Side-chain changes in a minibinder against the restriction enzyme MjaVIP

The target is the putative type II restriction enzyme MjaVIP of Methanocaldococcus jannaschii: MLHFGGFIMEINHISKILEKEREEYIRNKVEEYLKQGFSKDDAVNKANQSWRTYIGHRIQDVIYNLLKKFLKDSGLKVTTDKALNNRNLPEELDKVKRLIAINYGEYLFLPDADVIVYKVENNDIKIIAIISVKNSFRERRFETTYWKLKLKESPVTSHIKVFLATPDKDNEISYKCPNGKPKKMRIILEYELDGIYFLKEDFEETEKAKHFGKIVEDIIEISKKL

The starting design is a helical minibinder of 104 residues: SEEEKKIEELMDKAYELLRKARELLEEAEELAKKGDYEEAIKKLEEAVELLKEAVKLLEEALKIAKELGNERLAYLAQMKLFFAEWLLEHVKELIERIKKTLEE

Modelled complex:
């Protein structure tokens, strides 16, 4: 029997399937670092850091490909921070890069914008949304909210929606504290960002905190208003 | 309508194929942990065939849903098709990784 819940769960399964690679990935990386002469403790730390980068990129690729596929018929284009860091940018992507970086002061820095959605109208580029992909909320837990605040400071970028996409595998923002209050990190992220999209089934759902399967509809609706 | 029933039948069949493919993936993972690499590959190759069939069924369901203008069923079919295509490529990559391990 076919159910909408089953459909949403299919997308959430990708994160779970990828997580099964963790043990093998870390084991192989520890062995690699040991062969390079690192101590066991250093090799383990480096392997865990390598895993966090690896899984983040894998989830980012899924999100990029999904959005590219589903937004195509709506006239929306999708790129990534990785693509924007290439030296030989097409003119269109160079403009996208400059539009985002202008709001960061005297240096050309990209915000925490793993995936960027934009459209082209009359040779002008309009940035619709940026999506930050976080597997965990370690040292840079509020970086995404900082970038939202910076984007709000300029009339050129204040319209850009900033979303967080996360499996939240360690349940750092998914549930309330035992006393029934939302976690502080969840409160701040939900207040400051335009949306949180979970790559899992079980979390405290709100108007801004939704299943990842809703992101396509939300982006299309936003684009119609611009 | 008769066409909506066809879409639901195609999607139900694809769902069962996806479920069986995930079971085969889990079985292959356990076999690989035991060092039974050749049997793990056989399970994964079986999963590939199920996933190819699921993709075909979902492509047909999506086509019919779009022709009907049923946006809800088209969106559902398209998301499940995305997952099926991703899983198919993932299983193919896993097969290649296990084959390289056997060659070493």
């Amino acid at each position: 029997m076919l159910h909408f819940g089953g459909f949403i769960m299919e997308i959430n399964h990708i994160s779970k399937i990828l997580e099964k690679e963790r043990e093998e990935y870390i084991r192989n990386k520890v062995e690699e670092y040991l062969k390079q002469g690192f101590s066991k403790d250093d090799a383990v730390n480096k392997a865990n850091q390598s895993w966090r980068t690896y899984i983040g990129h894998r989830i980012q690729d899924v999100i990029y490909n999904l959005l590219k596929k589903f937004l195509k018929d709506s006239g929306l284009k999708v790129t990534t921070d990785k693509a924007l860091n290439n030296r030989n940018l097409p003119e269109e992507l160079d403009k996208v890069k400059r539009l985002i970086a202008i709001n960061y002061g005297e240096y050309l820095f990209l915000p925490d914008a793993d995936v960027i959605v934009y459209k082209v109208e009359n040779n002008d580029i309009k940035i619709i949304a940026i999506i930050s992909v976080k597997n965990s909320f370690r040292e840079r837990r509020f970086e995404t909210t900082y970038w939202k605040l910076k984007l709000k400071e300029s009339p050129v970028t204040s319209h850009i929606k900033v979303f967080l996409a996360t499996p939240d595998k360690d349940n750092e923002i998914s549930y309330k504290c035992p006393n029934g209050k939302p976690k502080k990190m969840r409160i701040i992220l939900e207040y400051e960002l335009d949306g949180i999209y979970f790559l899992k089934e079980d979390f405290e759902e709100t108007e801004k905190a939704k299943h990842f399967g809703k992101i396509v509809e939300d982006i299309i609706e936003i684009s119609k208003k611009l | 309508s008769e066409e909506e029933k066809k879409i639901e039948e195609l999607m139900d069949k694809a769902y069962e194929l996806l479920r069986k493919a995930r079971e085969l993936l889990e079985e292959a993972e356990e076999l690989a942990k035991k060092g039974d690499y050749e049997e793990a590959i056989k399970k994964l190759e079986e999963a590939v065939e199920l996933l190819k069939e699921a993709v075909k069924l979902l492509e047909e369901a999506l086509k019919i849903a779009k022709e009907l203008g049923n946006e809800r069923l088209a969106y559902l079919a398209q998301m499940k098709l995305f997952f099926a295509e991703w899983l198919l490529e993932h299983v193919k990559e896993l097969i290649e990784r296990i084959k390289k391990t056997l060659e070493e």

The site is mostly helical. Target residues Phe7, Ile11, Ile14, Ile17, Leu18, Val62, Leu66 and Phe70 form a hydrophobic surface, bordered by the charges of Glu10, Lys20, Glu21 and Lys69. The binder lays helix 3 along this surface, with helix 1 alongside. All structures and outcomes here are computed, so experiments might show something different. Each mutant is made from, and compared with, the best design so far, called the parent.

The first mutation, Glu26Phe, replaces a helix 1 glutamate that forms a salt bridge with target Lys20. As a result, much of the predicted affinity is lost, and Glu26 is retained. The mutant has no reliable binding position, so its contacts cannot be read. A phenyl ring cannot pair with lysine as a carboxylate does, which may explain the loss.

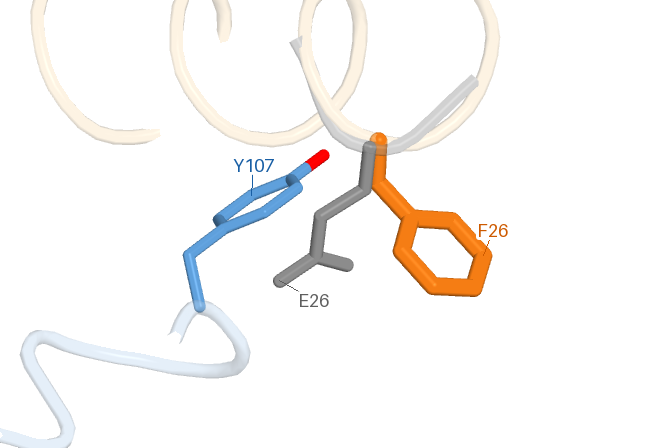
Glu26Phe near target Tyr107, with the parent laid onto the mutant's pose, the old side chain in gray, the new one in orange and the target in blue. Each close-up shows one of several predicted models, with close polar atoms joined by dashes; the description keeps to bonds found in a majority of the models.

Trp86Phe shrinks an aromatic residue of helix 3 that rests against target Ile14, Ile17, Leu18 and Val62. According to the model, it probably does not alter affinity much. Phenylalanine reaches the same residues, with small shifts in contact elsewhere, so the smaller ring seems sufficient here. The parent keeps Trp86.

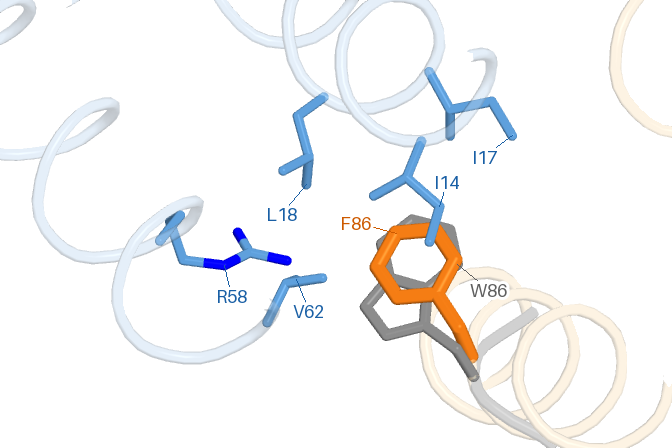
Trp86Phe among target Ile14, Ile17, Leu18, Arg58 and Val62.

His90Glu lies one turn further along, where the histidine touches target Ile17. If this mutation is applied, binding is expected to fall steeply, and the parent stands. No dependable complex emerges. A plausible cause is that a negative charge suits neither the hydrophobic Ile17 nor the nearby Glu21 of the target.

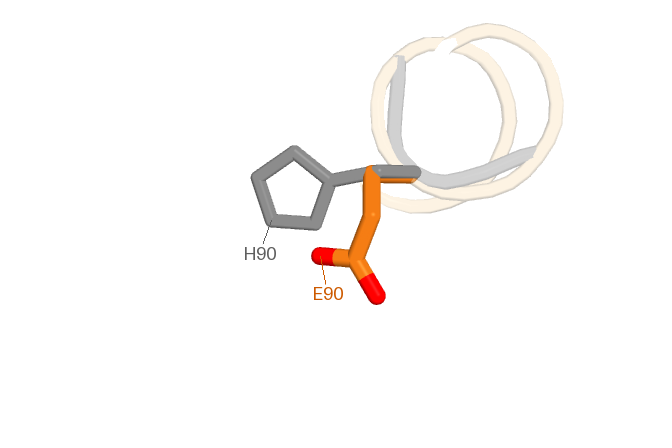
His90Glu, with the parent superimposed on the mutant's pose.

Phe82Leu alters a helix 3 residue lodged among target Ile11, Val62, Asn65, Leu66 and Phe70. The predicted affinity registers as sharply down, and the binder can no longer be placed with confidence. Leucine is still hydrophobic, so this pocket probably needs the reach and flat face of the ring as well. Phe82 stays.

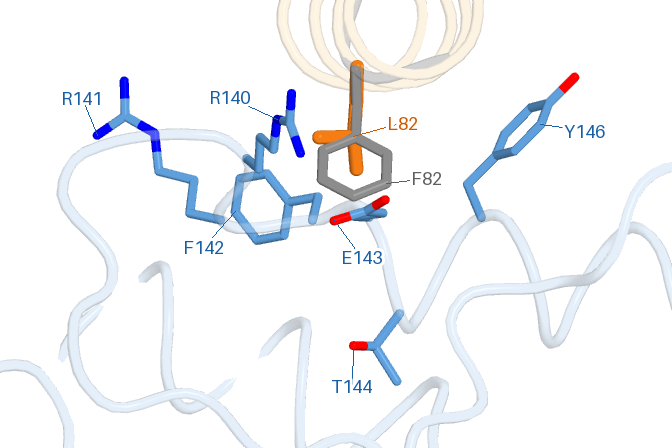
Phe82Leu near target Arg140, Arg141, Phe142 and Tyr146, with the parent overlaid on the mutant's pose.

His90Tyr exchanges the histidine beside target Ile17 for a larger ring with a hydroxyl group. Compared with the parent, it is predicted to enhance affinity. Tyr90 touches target Ile17 and Leu18 and forms a hydrogen bond with Glu21, while binder Leu25 also comes against Ile17. Tyrosine appears to suit this boundary by offering its ring to the hydrophobic residues and a hydrogen bond donor to the acid, neither of which a charged glutamate can do. This mutant becomes the parent.

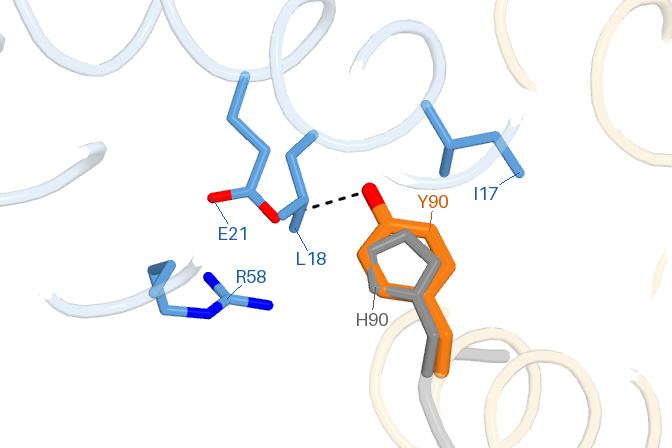
His90Tyr with target Ile17, Leu18, Glu21 and Arg58.

Gln78Phe and Met79Phe change neighbors in helix 3 together. In the parent, Gln78 touches target Lys69 and Phe70, and Met79 touches target Phe7, Leu66 and Phe70. The pair brings a large loss of computed affinity and is dropped. With no trustworthy structure of the complex, contacts offer no explanation, and this mutant alone cannot show which mutation is responsible.

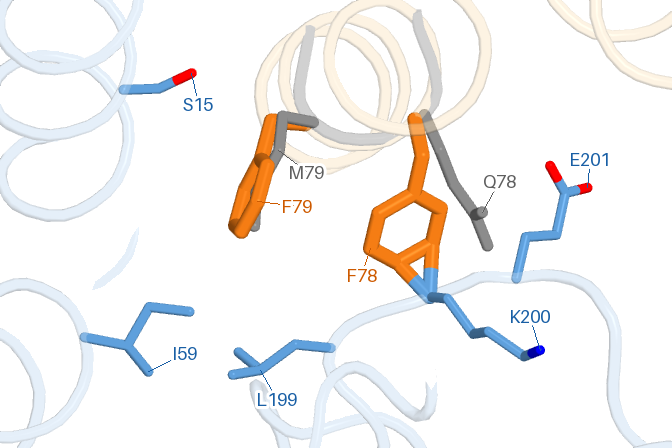
Gln78Phe and Met79Phe near target Ser15, Ile59, Leu199, Lys200 and Glu201, with the parent laid onto the mutant's pose.

The next mutant combines Glu71Trp with Met79Phe. Binder Glu71 has no lasting contact with the target, whereas Met79 sits on the hydrophobic patch just described. By the model's estimate, affinity probably stays about the same. Trp71 finds no steady partner either, but Phe79 meets target Phe4, Phe7, Ile11, Leu66, Phe70 and Gly213. Elsewhere, binder Arg72 gains a salt bridge to target Glu217 as Arg97 loses one to target Glu21, so gains and losses may cancel. Neither mutation is kept. Since Phe79 is tolerated here, the preceding loss more likely stems from Gln78Phe or from the two adjacent phenylalanines together.

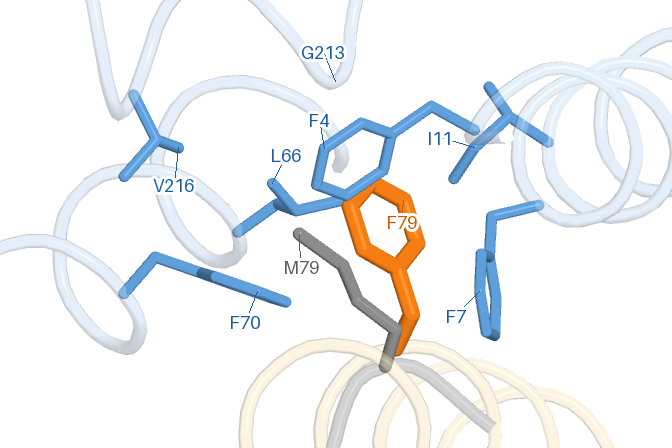
Met79Phe among target Phe4, Phe7, Ile11, Leu66, Phe70, Gly213 and Val216.

Leu18Tyr and Trp86Phe pair a helix 1 position that only grazes target Glu10 with the tryptophan covering target Ile14, Ile17, Leu18 and Val62. If both are made, modelled binding goes far down, with no convincing placement on the target. Trp86Phe alone changes little, so suspicion falls on Tyr18, which may crowd the binder's own helices. That remains an inference, because the single mutant has His90 rather than Tyr90. The parent is unchanged.

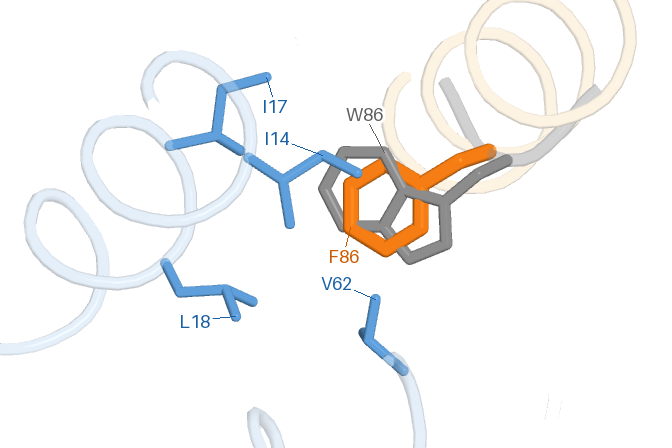
Trp86Phe with target Ile14, Ile17, Leu18 and Val62.

Met79Trp and Thr101Lys lie far apart on helix 3. Met79 contacts target Phe7, Leu66 and Phe70, while Thr101, near the binder's C terminus, has no stable partner on the target. For this pair, the predicted affinity registers as up. Trp79 spreads across target Ile11, Leu66, Phe70, Phe212 and Gly213, and Lys101 forms a salt bridge with target Glu24. The indole may fill the hollow between target helices more completely than methionine or phenylalanine, and the lysine may secure the end of the helix. Their contributions cannot be separated, and both pass into the new parent.

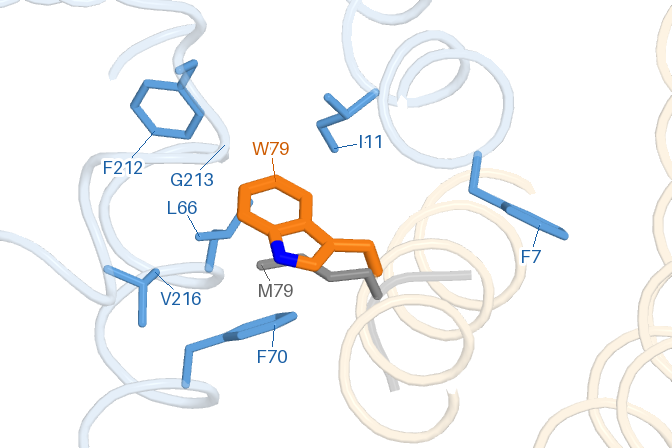
Met79Trp among target Phe7, Ile11, Leu66, Phe70, Phe212, Gly213 and Val216.

Trp86Met puts a flexible hydrophobic chain in place of the indole that lies over target Ile14, Ile17, Leu18 and Val62. Relative to the parent, it is predicted to reduce affinity greatly, and the model settles on no credible complex. Phenylalanine on its own is tolerated at this position in the starting design, which suggests that the surface needs a broad, rigid ring and that hydrophobicity alone is not enough. Trp86 remains.

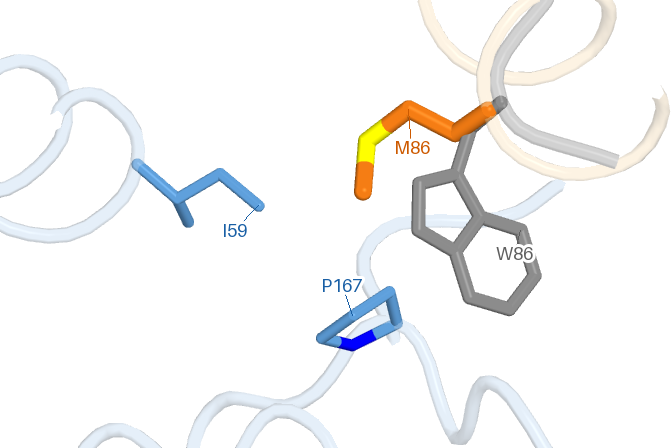
Trp86Met near target Ile59 and Pro167, with the parent superimposed on the mutant's pose.

Lys80Leu replaces a helix 3 lysine that lies against target Phe7 and Glu10 and forms a salt bridge with the latter. With this mutation, predicted affinity is gained. Leu80 touches the same residues without the salt bridge, and binder Leu76 now reaches target Ile8. Partly burying a charge beside Phe7 probably costs more than the ion pair repays, especially as binder Arg22 already pairs with Glu10. Leu80 is carried forward.

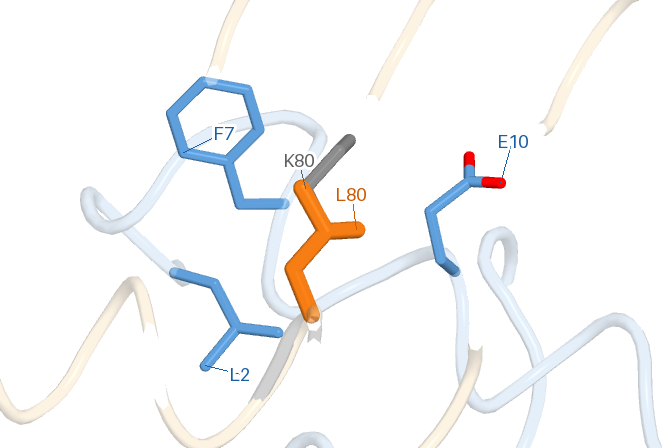
Lys80Leu with target Leu2, Phe7 and Glu10.

Tyr75Arg and Gln78Trp change two helix 3 residues that both touch target Phe70, with Tyr75 also forming a hydrogen bond to the backbone of target Gly213. According to the model, the pair probably lowers affinity. Arg75 gives up both of the tyrosine's contacts for a salt bridge with target Glu217, and Trp78 lies against target Lys69 and Phe70. Helix 1 picks up contacts with target Leu2 and Phe4, but binder Arg22 loses its hydrogen bond to target His13. The new ion pair may be a poor exchange for the tyrosine's ring and hydroxyl, although bulk at position 78 could equally be the cause. Both mutations are set aside.

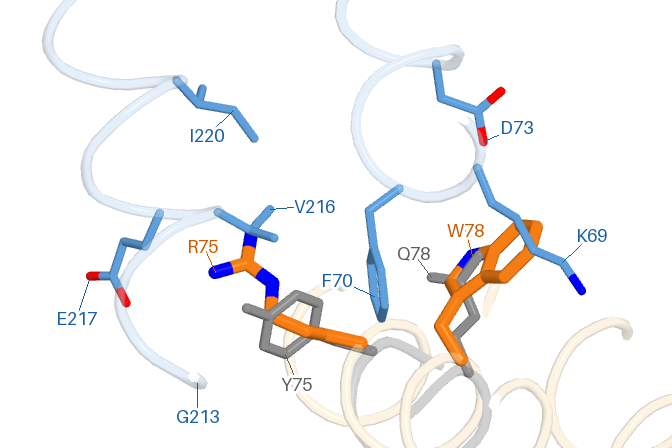
Tyr75Arg and Gln78Trp with target Lys69, Phe70, Gly213, Val216 and Glu217.

Glu85Asp shortens by one methylene group a helix 3 side chain that forms a salt bridge with target Lys69. If it is applied, binding is expected to stay roughly flat. Asp85 has no persistent contact with the target, while binder Phe82 now touches Lys69. This salt bridge at the rim may contribute little, or the new contact may offset its loss. The parent keeps Glu85.

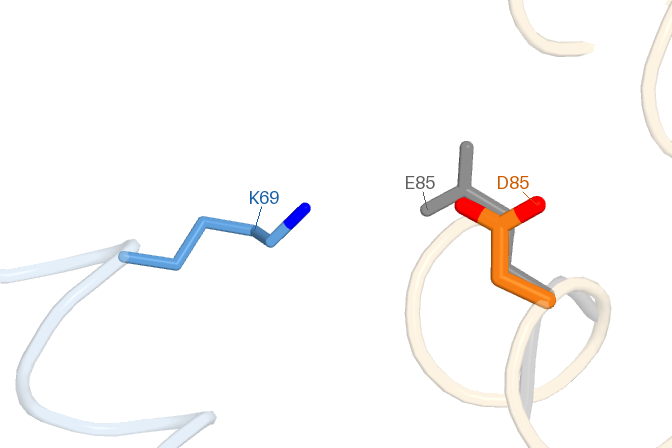
Glu85Asp beside target Lys69.

Leu25Phe enlarges a helix 1 residue that rests on target Ile17. The computed affinity comes out about level. Phe25 still touches Ile17 and reaches nothing new. Elsewhere, binder Tyr75 gains contacts with target Val216 and Glu217, but binder Glu26 and Arg97 lose their salt bridges and Tyr90 no longer touches target Leu18. The larger ring seems to redistribute contacts without net benefit, and Leu25 stays.

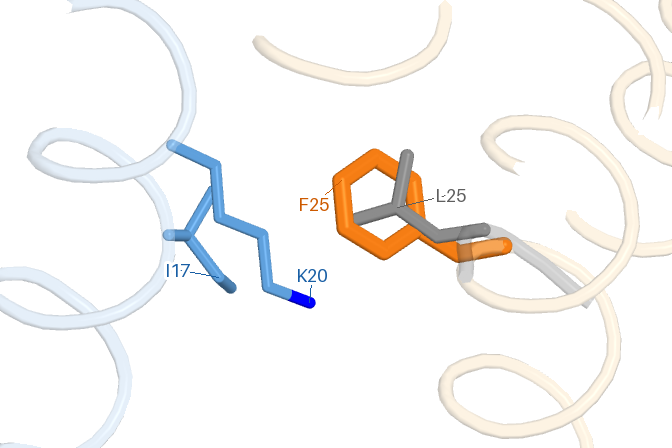
Leu25Phe with target Ile17 and Lys20.

The best design overall carries Met79Trp, Lys80Leu, His90Tyr and Thr101Lys. It is predicted to bind far better than the starting design, and its interface is modelled with confidence. Its sequence is: SEEEKKIEELMDKAYELLRKARELLEEAEELAKKGDYEEAIKKLEEAVELLKEAVKLLEEALKIAKELGNERLAYLAQWLLFFAEWLLEYVKELIERIKKKLEE

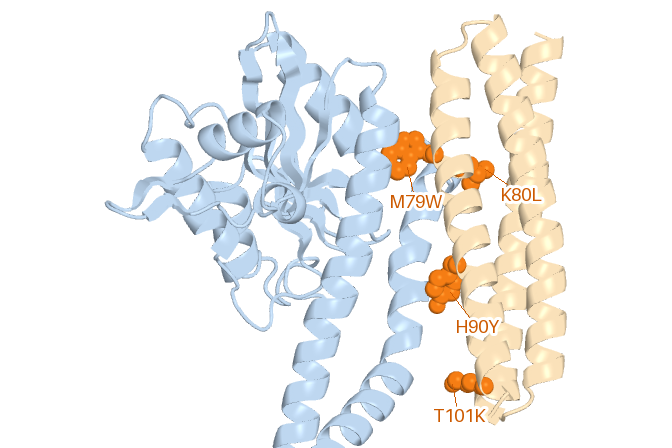
The whole final complex, with the target in pale blue, the binder in pale orange and the side chains that differ from the starting design as orange spheres.

Against this target, the predictions favor a row of aromatic side chains along binder helix 3. Phe82 sits among target Ile11, Val62 and Leu66, tryptophan or phenylalanine at position 86 covers target Ile14, Ile17 and Leu18, and Tyr90 links that hydrophobic surface to target Glu21. Trp79, reaching target Phe70 and Phe212, is favored in combination with Lys101, which pairs with target Glu24. Position 80, beside target Phe7, does better with leucine than with lysine. Around this core the best design matches the target's charges, with binder Glu26 opposite target Lys20 appearing worth keeping and the salt bridge from binder Glu85 appearing dispensable. The predictions argue against nonaromatic replacements at positions 82 and 86, an acid at 90 and a phenyl ring at 26. Less certainly, since these mutations come only in pairs, they also disfavor large rings at binder positions 18 and 78 and arginine in place of Tyr75.